# Tuning a minibinder against a RelE/ParE family toxin

The surface covered by this binder was a largely helical patch where leucine, isoleucine and phenylalanine side chains lay among aspartates, bordered by loops carrying arginine, lysine and another phenylalanine. It belonged to a type II toxin-antitoxin system RelE/ParE family toxin from Verrucomicrobiaceae.

Target sequence: MAFRFELIHHPKASIDYLDAKAYFNEIDPDLAKLFEDDFRTALRGLASGRSSTHLYTSGSTLRWVKLRRFSHKVYFDSVDDGQRLILAVVSGKRHPRTILQMLRRRHRSP

Starting minibinder, 94 residues: MTLDEAKEMQKNMSEEEKEKVKEQIIASMKENGVSDEEIQKVFEMFSKFARGENEDMDLADVFKMVKKYVPNKRLRLLFVLILLSDPDFFERNQ

In silico complex, binder last:
């Protein structure tokens, strides 16, 4: 598989993923496996450059992609030539103010 | 049955086998007191989700709702996998 971008993971984005997977596992272990599948697919799309990405808000460099079957968004920033920093993995059901505060904090301390 | 076993089974299912699963799902819903009209509405809602036309819903919501109507785990997994592979399947010929 040809990759256009190197993915770098913020430590707290890795924790976001694990927390979400654990939450879904409490509901049903098969749901957690399907979440992992969608997450891996989203990351492959980011690495390949084939996924459509969306600007987080005007005036920001942050972008996101949504998981196919889950409300979760993977927030990222382009940092160095050919690198995408994964900042957060956040349920679309989270309050927008909480998401904003999380992204501000992590963006300052990548 | 594991998710991997269910995925292999669904991948190889004929249309006739899928129809049998649909009949069993409907029977399970009726045993739980769900009317024909409500069954139709539930299938329509799931089809909208599977087509990506319901952004307020995610797969976790589907799992929780199907569990309410269908106690059999094998049947639930096949339902979900058929729905995801062919979003309109359960809605057709209601």
């Amino acid at each position: 598989m040809a990759f256009r971008f190197e993915l770098i993971h913020h430590p707290k984005a890795s924790i976001d993923y694990l927390d979400a997977k654990a939450y879904f596992n409490e509901i049903d272990p098969d749901l957690a496996k399907l979440f992992e599948d969608d997450f891996r697919t989203a990351l492959r799309g980011l690495a390949s450059g084939r996924s459509s990405t969306h600007l987080y808000t005007s005036g920001s460099t942050l972008r996101w992609v949504k998981l196919r079957r889950f409300s979760h968004k993977v927030y990222f920033d382009s940092v160095d030539d050919g690198q995408r920093l994964i900042l957060a993995v956040v349920s679309g059901k989270r309050h927008p103010r909480t998401i904003l505060q999380m992204l501000r904090r992590r963006h300052r301390s990548p | 049955m594991t998710l991997d076993e269910a995925k292999e089974m669904q991948k190889n299912m004929s249309e006739e086998e899928k129809e049998k699963v649909k009949e069993q799902i409907i029977a399970s819903m009726k045993e739980n007191g769900v009317s024909d009209e409500e069954i139709q509405k539930v299938f329509e809602m799931f089809s909208k989700f599977a087509r990506g036309e319901n952004e307020d819903m995610d797969l976790a919501d589907v799992f929780k709702m199907v569990k309410k109507y269908v106690p059999n785990k094998r049947l639930r997994l096949l339902f979900v996998l058929i729905l995801l592979s062919d979003p309109d399947f359960f809605e057709r010929n209601q």

In the starting design, Leu59 and Phe63 of the binder's fourth helix lay against target Leu31 and Leu34. Around them, binder Lys7 paired with target Asp37, binder Asp61 with target Lys93, and binder Lys73 with target Asp28 and Asp30.

All structures were models, and the effects on binding were computed from them rather than measured. Each mutant was made from, and compared with, the best design so far.

## Asp56→Tyr + Phe63→Tyr

Predicted affinity fell with Asp56→Tyr + Phe63→Tyr. Tyr56, in a binder loop, only grazed the target. In helix 4, Tyr63 gained a hydrogen bond to target Asp28 but lost the contact phenylalanine had made with Leu34. That may have been a poor exchange, although this mutant alone could not separate the two changes.

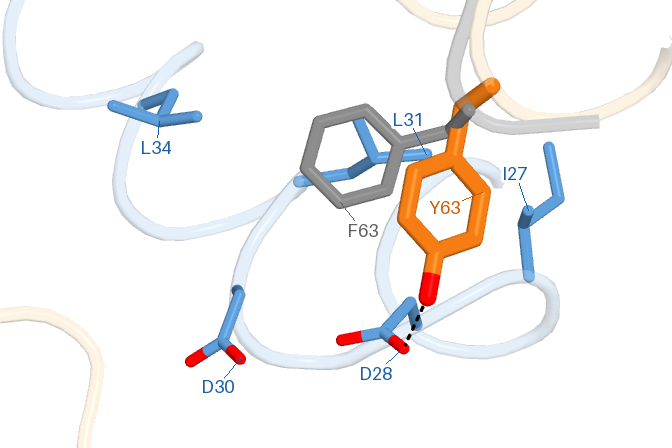
Phe63→Tyr near target Asp28, Leu31 and Leu34, with the old side chain in gray, the new one in orange and target residues in blue. Each close-up shows one of several predicted models, with close polar atoms joined by dashes; the text counts only contacts that most of the models share.

## Ala60→Val + Leu84→Trp

Ala60→Val + Leu84→Trp weakened the modelled interaction. Val60 in helix 4 reached beyond target Phe24 to Ile27 and Leu31, while Trp84 in helix 5 kept target Arg69 and added Arg68. However, binder Leu3 lost target Asp30, and binder Lys73 lost Asp28. The extra bulk may have bought local contacts at the expense of the overall fit.

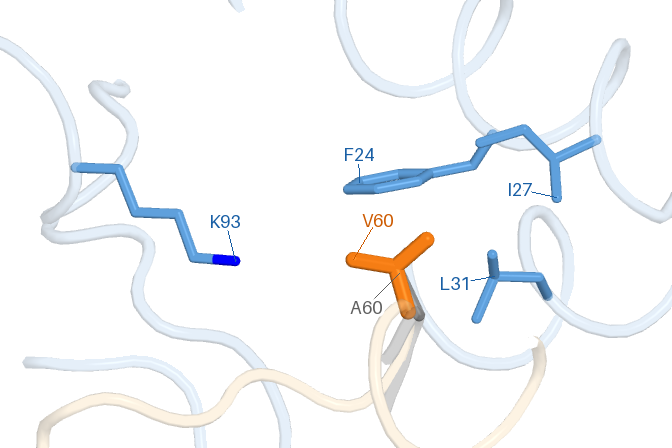
Ala60→Val beside target Phe24, Ile27 and Leu31.

## Asp56→Arg + Lys73→Met

The pair Asp56→Arg + Lys73→Met was predicted to diminish binding greatly. The loop arginine found a hydrogen bond to the backbone of target Gly92, but methionine in helix 5 gave up the lysine's salt bridges to target Asp28 and Asp30 and made no lasting contact. Removing a positive charge from this acidic patch was the likelier cause.

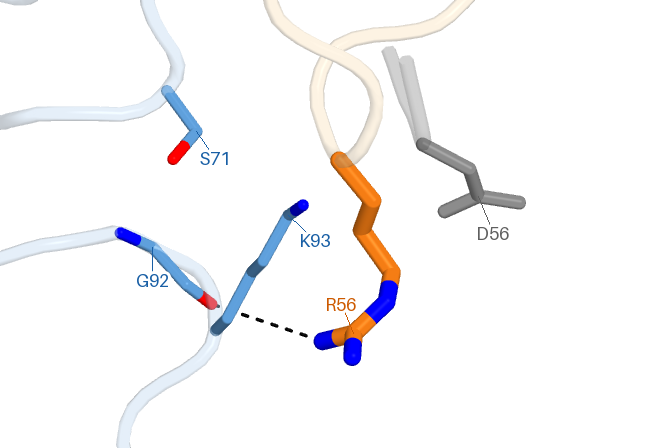
Asp56→Arg with target Ser71, Gly92 and Lys93.

## Phe63→Tyr

With Phe63→Tyr alone, predicted affinity fell steeply. The ring still touched target Asp28 and Leu31 but again left Leu34, this time with no hydrogen bond in return. A hydroxyl is costly to bury and may have displaced the ring from its nonpolar seat. The milder loss in the earlier double mutant suggested that Tyr56 had partly compensated.

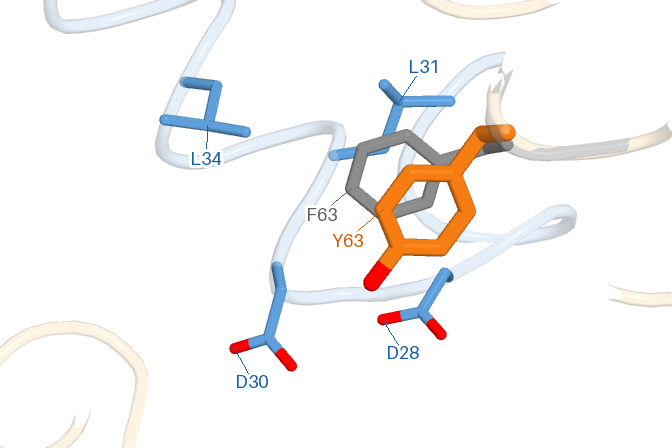
Phe63→Tyr among target Asp28, Asp30, Leu31 and Leu34.

## Gln24→Glu + Phe63→Trp

Gln24→Glu + Phe63→Trp left predicted affinity about the same, and the pair was not kept. Binder position 24, in helix 2, had no steady contact in either form. Trp63 retained both target leucines, touched Asp30 and hydrogen-bonded to Asp28, although binder Lys73 lost its bridge to that residue. A larger ring seemed acceptable provided it still reached Leu34.

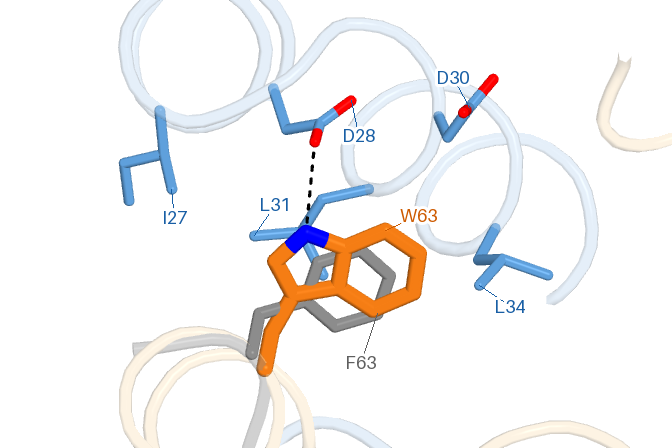
Phe63→Trp with target Ile27, Asp28, Asp30, Leu31 and Leu34.

## Asp58→Ser + Asp61→Asn

The modelled interaction became much weaker with Asp58→Ser + Asp61→Asn. Loop residue 58 no longer rested on target Phe70, and neutral Asn61 lost the salt bridge to target Lys93. Between them, binder Leu59 lost target Leu34 and its backbone hydrogen bond to Arg69, while binder Ala60 left Phe24. One or both aspartates probably held this segment in place.

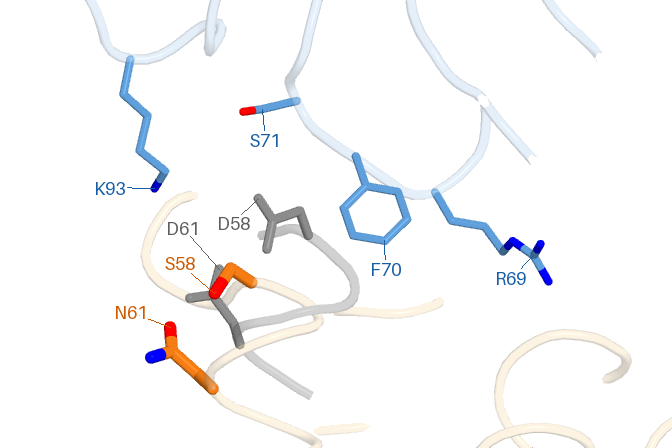
Asp58→Ser + Asp61→Asn opposite target Arg69, Phe70, Ser71 and Lys93.

## Asp58→Tyr + Lys73→His

Asp58→Tyr + Lys73→His brought a large fall in predicted affinity. The binder could not be placed reliably, so its new contacts were unknown. The changes put a bulky ring where aspartate had met target Phe70, and a mostly neutral histidine where lysine had bridged two target aspartates. Either could have been responsible.

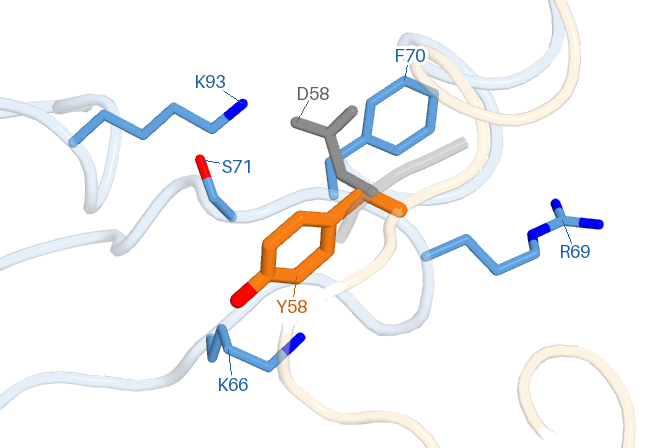
Asp58→Tyr with target Arg69, Phe70, Ser71 and Lys93.

## Phe49→Trp + Leu84→Val

Predicted affinity dropped sharply for Phe49→Trp + Leu84→Val. Trp49 in helix 3 lay more fully against target Arg69 than phenylalanine had, and Val84 still touched that arginine. Elsewhere in helix 5, Lys73 lost target Asp28 and Leu77 lost target Asp30. A shift of that helix was plausible, but the local contacts did not explain so large a loss.

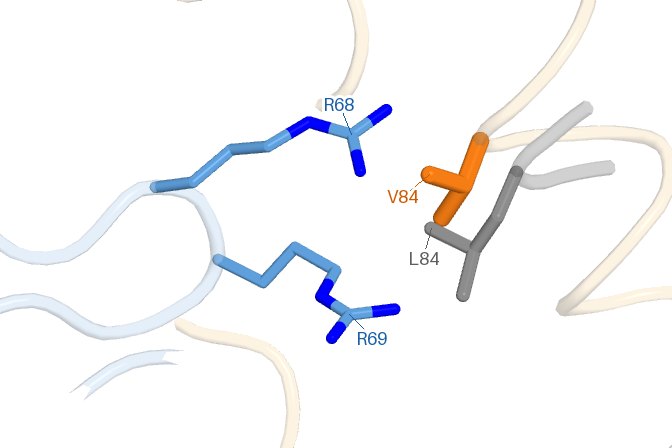
Leu84→Val beside target Arg68 and Arg69.

## Phe49→Glu + Leu59→Ala

Together, Phe49→Glu + Leu59→Ala were predicted to diminish binding severely, and no dependable bound arrangement emerged. Leu59 had touched target Leu31, Leu34, Arg69 and Phe70, a span that alanine's methyl group could hardly fill. Phe49 had only brushed the target, but replacing its ring with a charge might also have disturbed the binder's own packing.

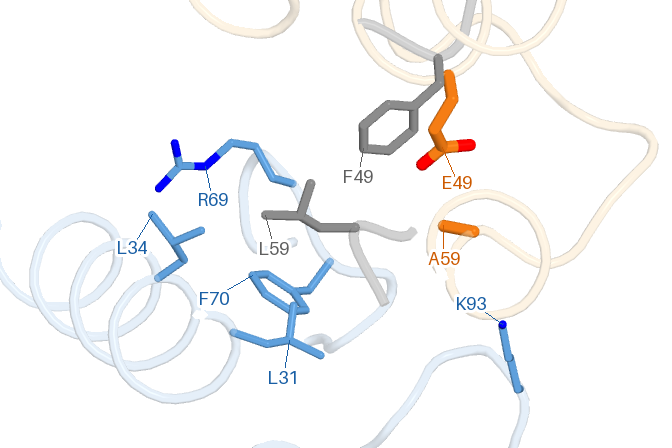
Leu59→Ala + Phe49→Glu, with the mutant overlaid on the earlier design's pose, near target Leu31, Leu34, Arg69 and Phe70.

## Leu59→Tyr + Leu84→Asp

Leu59→Tyr + Leu84→Asp made the modelled interaction far weaker. Tyr59 preserved the backbone hydrogen bond to target Arg69 and still touched Phe70, but lost both Leu31 and Leu34. Asp84 formed salt bridges with target Arg68 and Arg69. Such surface ion pairs compete with water, and apparently could not make up for the missing hydrophobic contact.

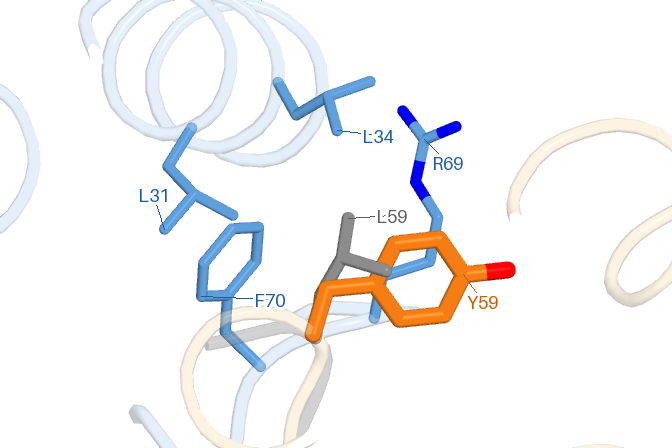
Leu59→Tyr among target Leu31, Leu34, Arg69 and Phe70.

## Leu3→Thr + Phe63→Tyr

A steep fall in predicted affinity followed Leu3→Thr + Phe63→Tyr. In helix 1, Thr3 stayed against target Lys33 and Leu34 and replaced packing against Asp30 with a hydrogen bond. Binder Asp4 paired with target Lys33, but it and binder Lys7 also came near like charges. Tyr63 once more lacked the Leu34 contact. Because that change had been very costly alone, threonine's share remained unclear.

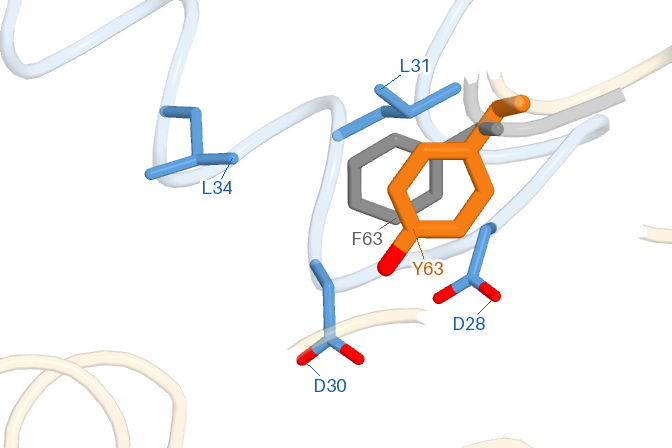
Phe63→Tyr in this mutant, with target Asp28, Asp30, Leu31 and Leu34.

## Ala60→Gly

Predicted affinity rose with Ala60→Gly, and this mutant replaced the starting sequence as the best design so far. Alanine had pressed against target Phe24, whereas glycine only skimmed Phe24, Ile27, Leu31 and Phe70. Binder Asp58 gained contact with target Ser71, though several rejected mutants had shown that too. Removing the methyl group may have let helix 4 settle more comfortably, consistent with the loss in the mutant carrying valine here.

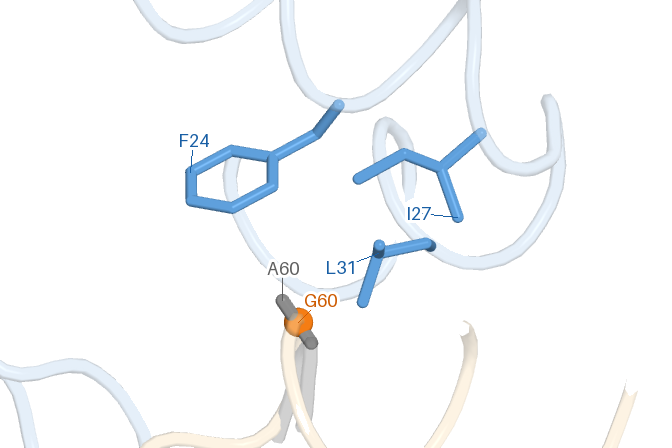
Ala60→Gly beside target Phe24, Ile27 and Leu31.

## Leu77→Glu

Added to the Gly60 design, Leu77→Glu weakened the modelled interaction greatly. The helix 5 leucine had rested against target Asp30, and glutamate placed a second carboxylate next to it. With no other change present, repulsion between like charges was the simplest reading.

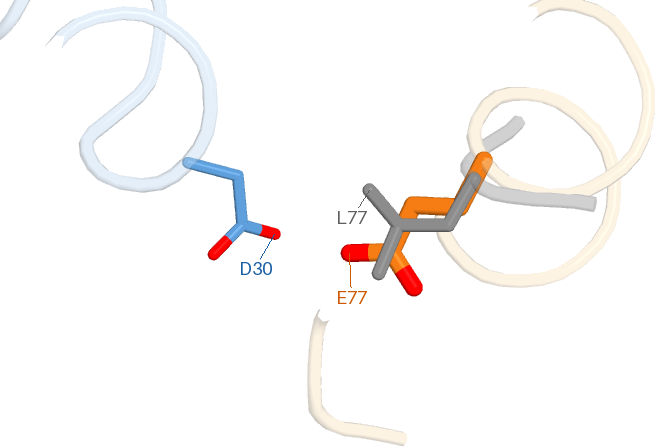
Leu77→Glu next to target Asp30.

## Asp4→Tyr + Leu59→Trp

Asp4→Tyr + Leu59→Trp was predicted to diminish binding drastically, and the binder's placement became uncertain. Asp4 in helix 1 had made no steady contact, so suspicion fell mainly on position 59. A rigid indole may not have fitted the space leucine occupied between the target's helix and its Arg69–Phe70 loop.

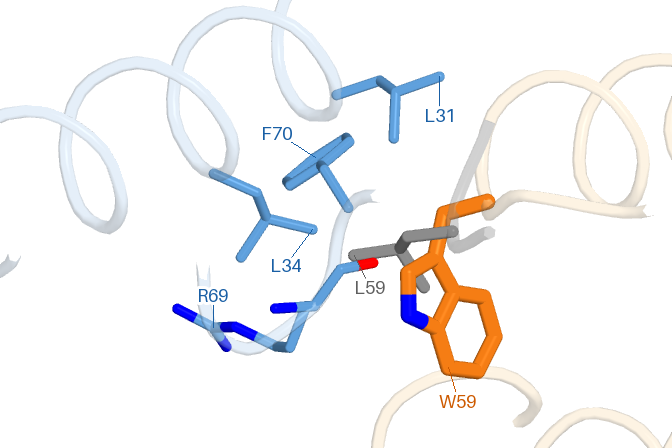
Leu59→Trp with target Leu31, Leu34, Arg69 and Phe70.

## Lys67→Val + Leu77→Lys

Lys67→Val + Leu77→Lys was predicted to boost binding, and both changes joined Gly60 in the best design so far. Val67 in helix 4 gave up a hydrogen bond to the backbone of target Ile27 and made only glancing contact. Lys77 still lay against target Asp30 and added a salt bridge to it. Binder Phe63 also reached Asp30, and binder Asp58 hydrogen-bonded to the backbone of target Ser71. The contrast with Glu77 pointed to the new charge pair, although neither change was tested alone.

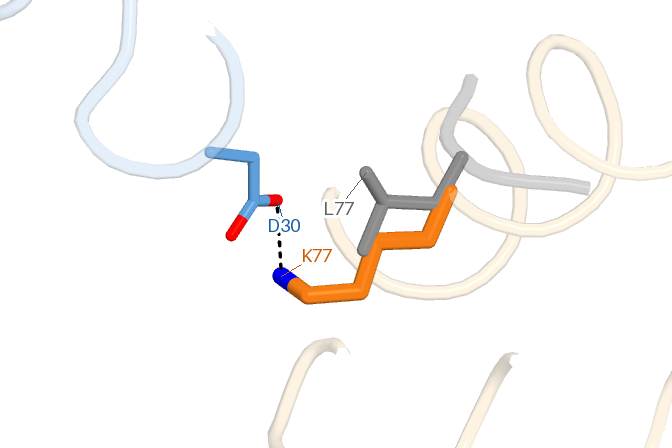
Leu77→Lys next to target Asp30.

## Asp58→Glu

The modelled interaction was essentially unchanged by Asp58→Glu, so aspartate stayed. The longer residue kept the contacts with target Phe70 and Ser71, adding another hydrogen bond to Ser71 and a salt bridge to Lys93. The cost of ordering and desolvating a more flexible side chain may have cancelled these gains.

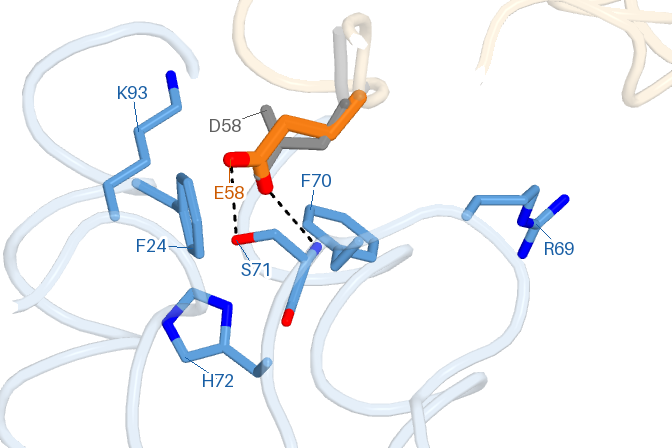
Asp58→Glu near target Phe70, Ser71 and Lys93.

## Leu3→Arg + Asp58→Tyr

With Leu3→Arg + Asp58→Tyr, predicted affinity fell heavily, and no trustworthy complex was obtained. Arginine brought a positive charge to a position that had touched target Lys33 and Leu34, while tyrosine replaced the small acid beside target Phe70 and Ser71. Both mutants carrying Tyr58 lacked a reliable pose, which implicated that change without isolating it.

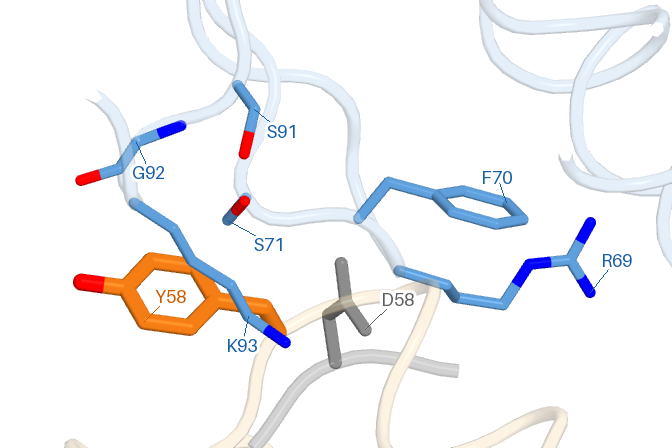
Asp58→Tyr, with the mutant overlaid on the earlier design's pose, near target Phe70, Ser71 and Lys93.

## Leu3→Asn

The single change Leu3→Asn left the modelled interaction much weaker. Leucine had lain against target Asp30, Lys33 and Leu34, and the polar asparagine held none of them. Binder Lys7 also lost its salt bridge to target Asp37, and binder Phe63 and Lys77 no longer packed against Asp30. Leu3 appeared to anchor helix 1 and support the contacts around it.

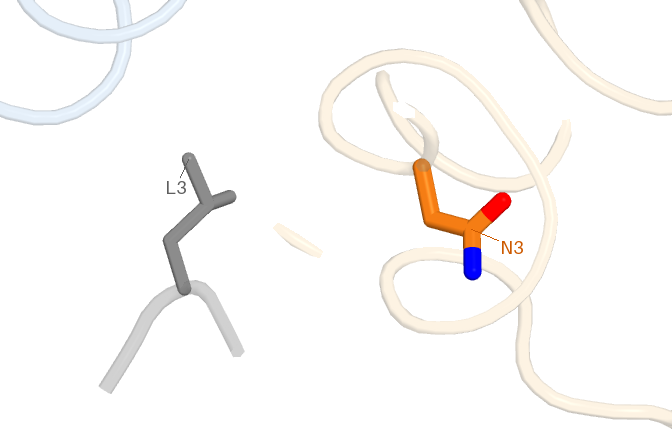
Leu3→Asn, with the old binder overlaid on the new pose and no target residues drawn.

## The final design and what the target wanted

The best design overall carried Ala60→Gly + Lys67→Val + Leu77→Lys. Its predicted affinity was far above that of the start, and its interface was modelled with confidence.

Final sequence: MTLDEAKEMQKNMSEEEKEKVKEQIIASMKENGVSDEEIQKVFEMFSKFARGENEDMDLGDVFKMVVKYVPNKRLRKLFVLILLSDPDFFERNQ

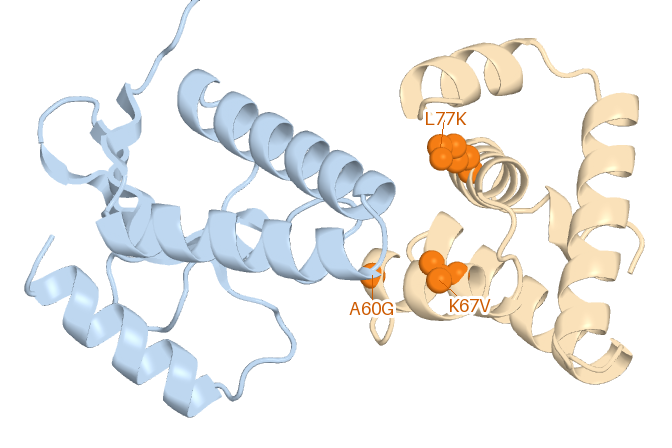
The whole final complex, with the target in pale blue, the binder in pale orange and side chains that differ from the start as orange spheres.

The predictions favored a hydrophobic center in which binder Leu3, Leu59 and Phe63 converged on target Leu34. Leucine suited positions 3 and 59, the latter also joining target Arg69 through a backbone hydrogen bond. Position 63 called for a ring that reached Leu34, either phenylalanine or apparently tryptophan, while position 60 did best with glycine.

Around that center, the predictions favored complementary charges. Binder Asp61 and an acid of either length at position 58 faced target Lys93 and the Phe70–Ser71 loop. Basic residues met the target's aspartates: Lys7 paired with Asp37, Lys77 with Asp30 and Arg76 with Asp28, the last two filling the role first held by Lys73.

The clearest things to avoid in these models were tyrosine at 63, asparagine at 3 and a negative charge at 77. Paired changes also cautioned against resizing Leu59, placing a ring at 58, or stripping charge from 58, 61 or 73. Added contacts did not by themselves raise predicted affinity, and new polar bonds never rescued a mutant that had lost a contact with target Leu34.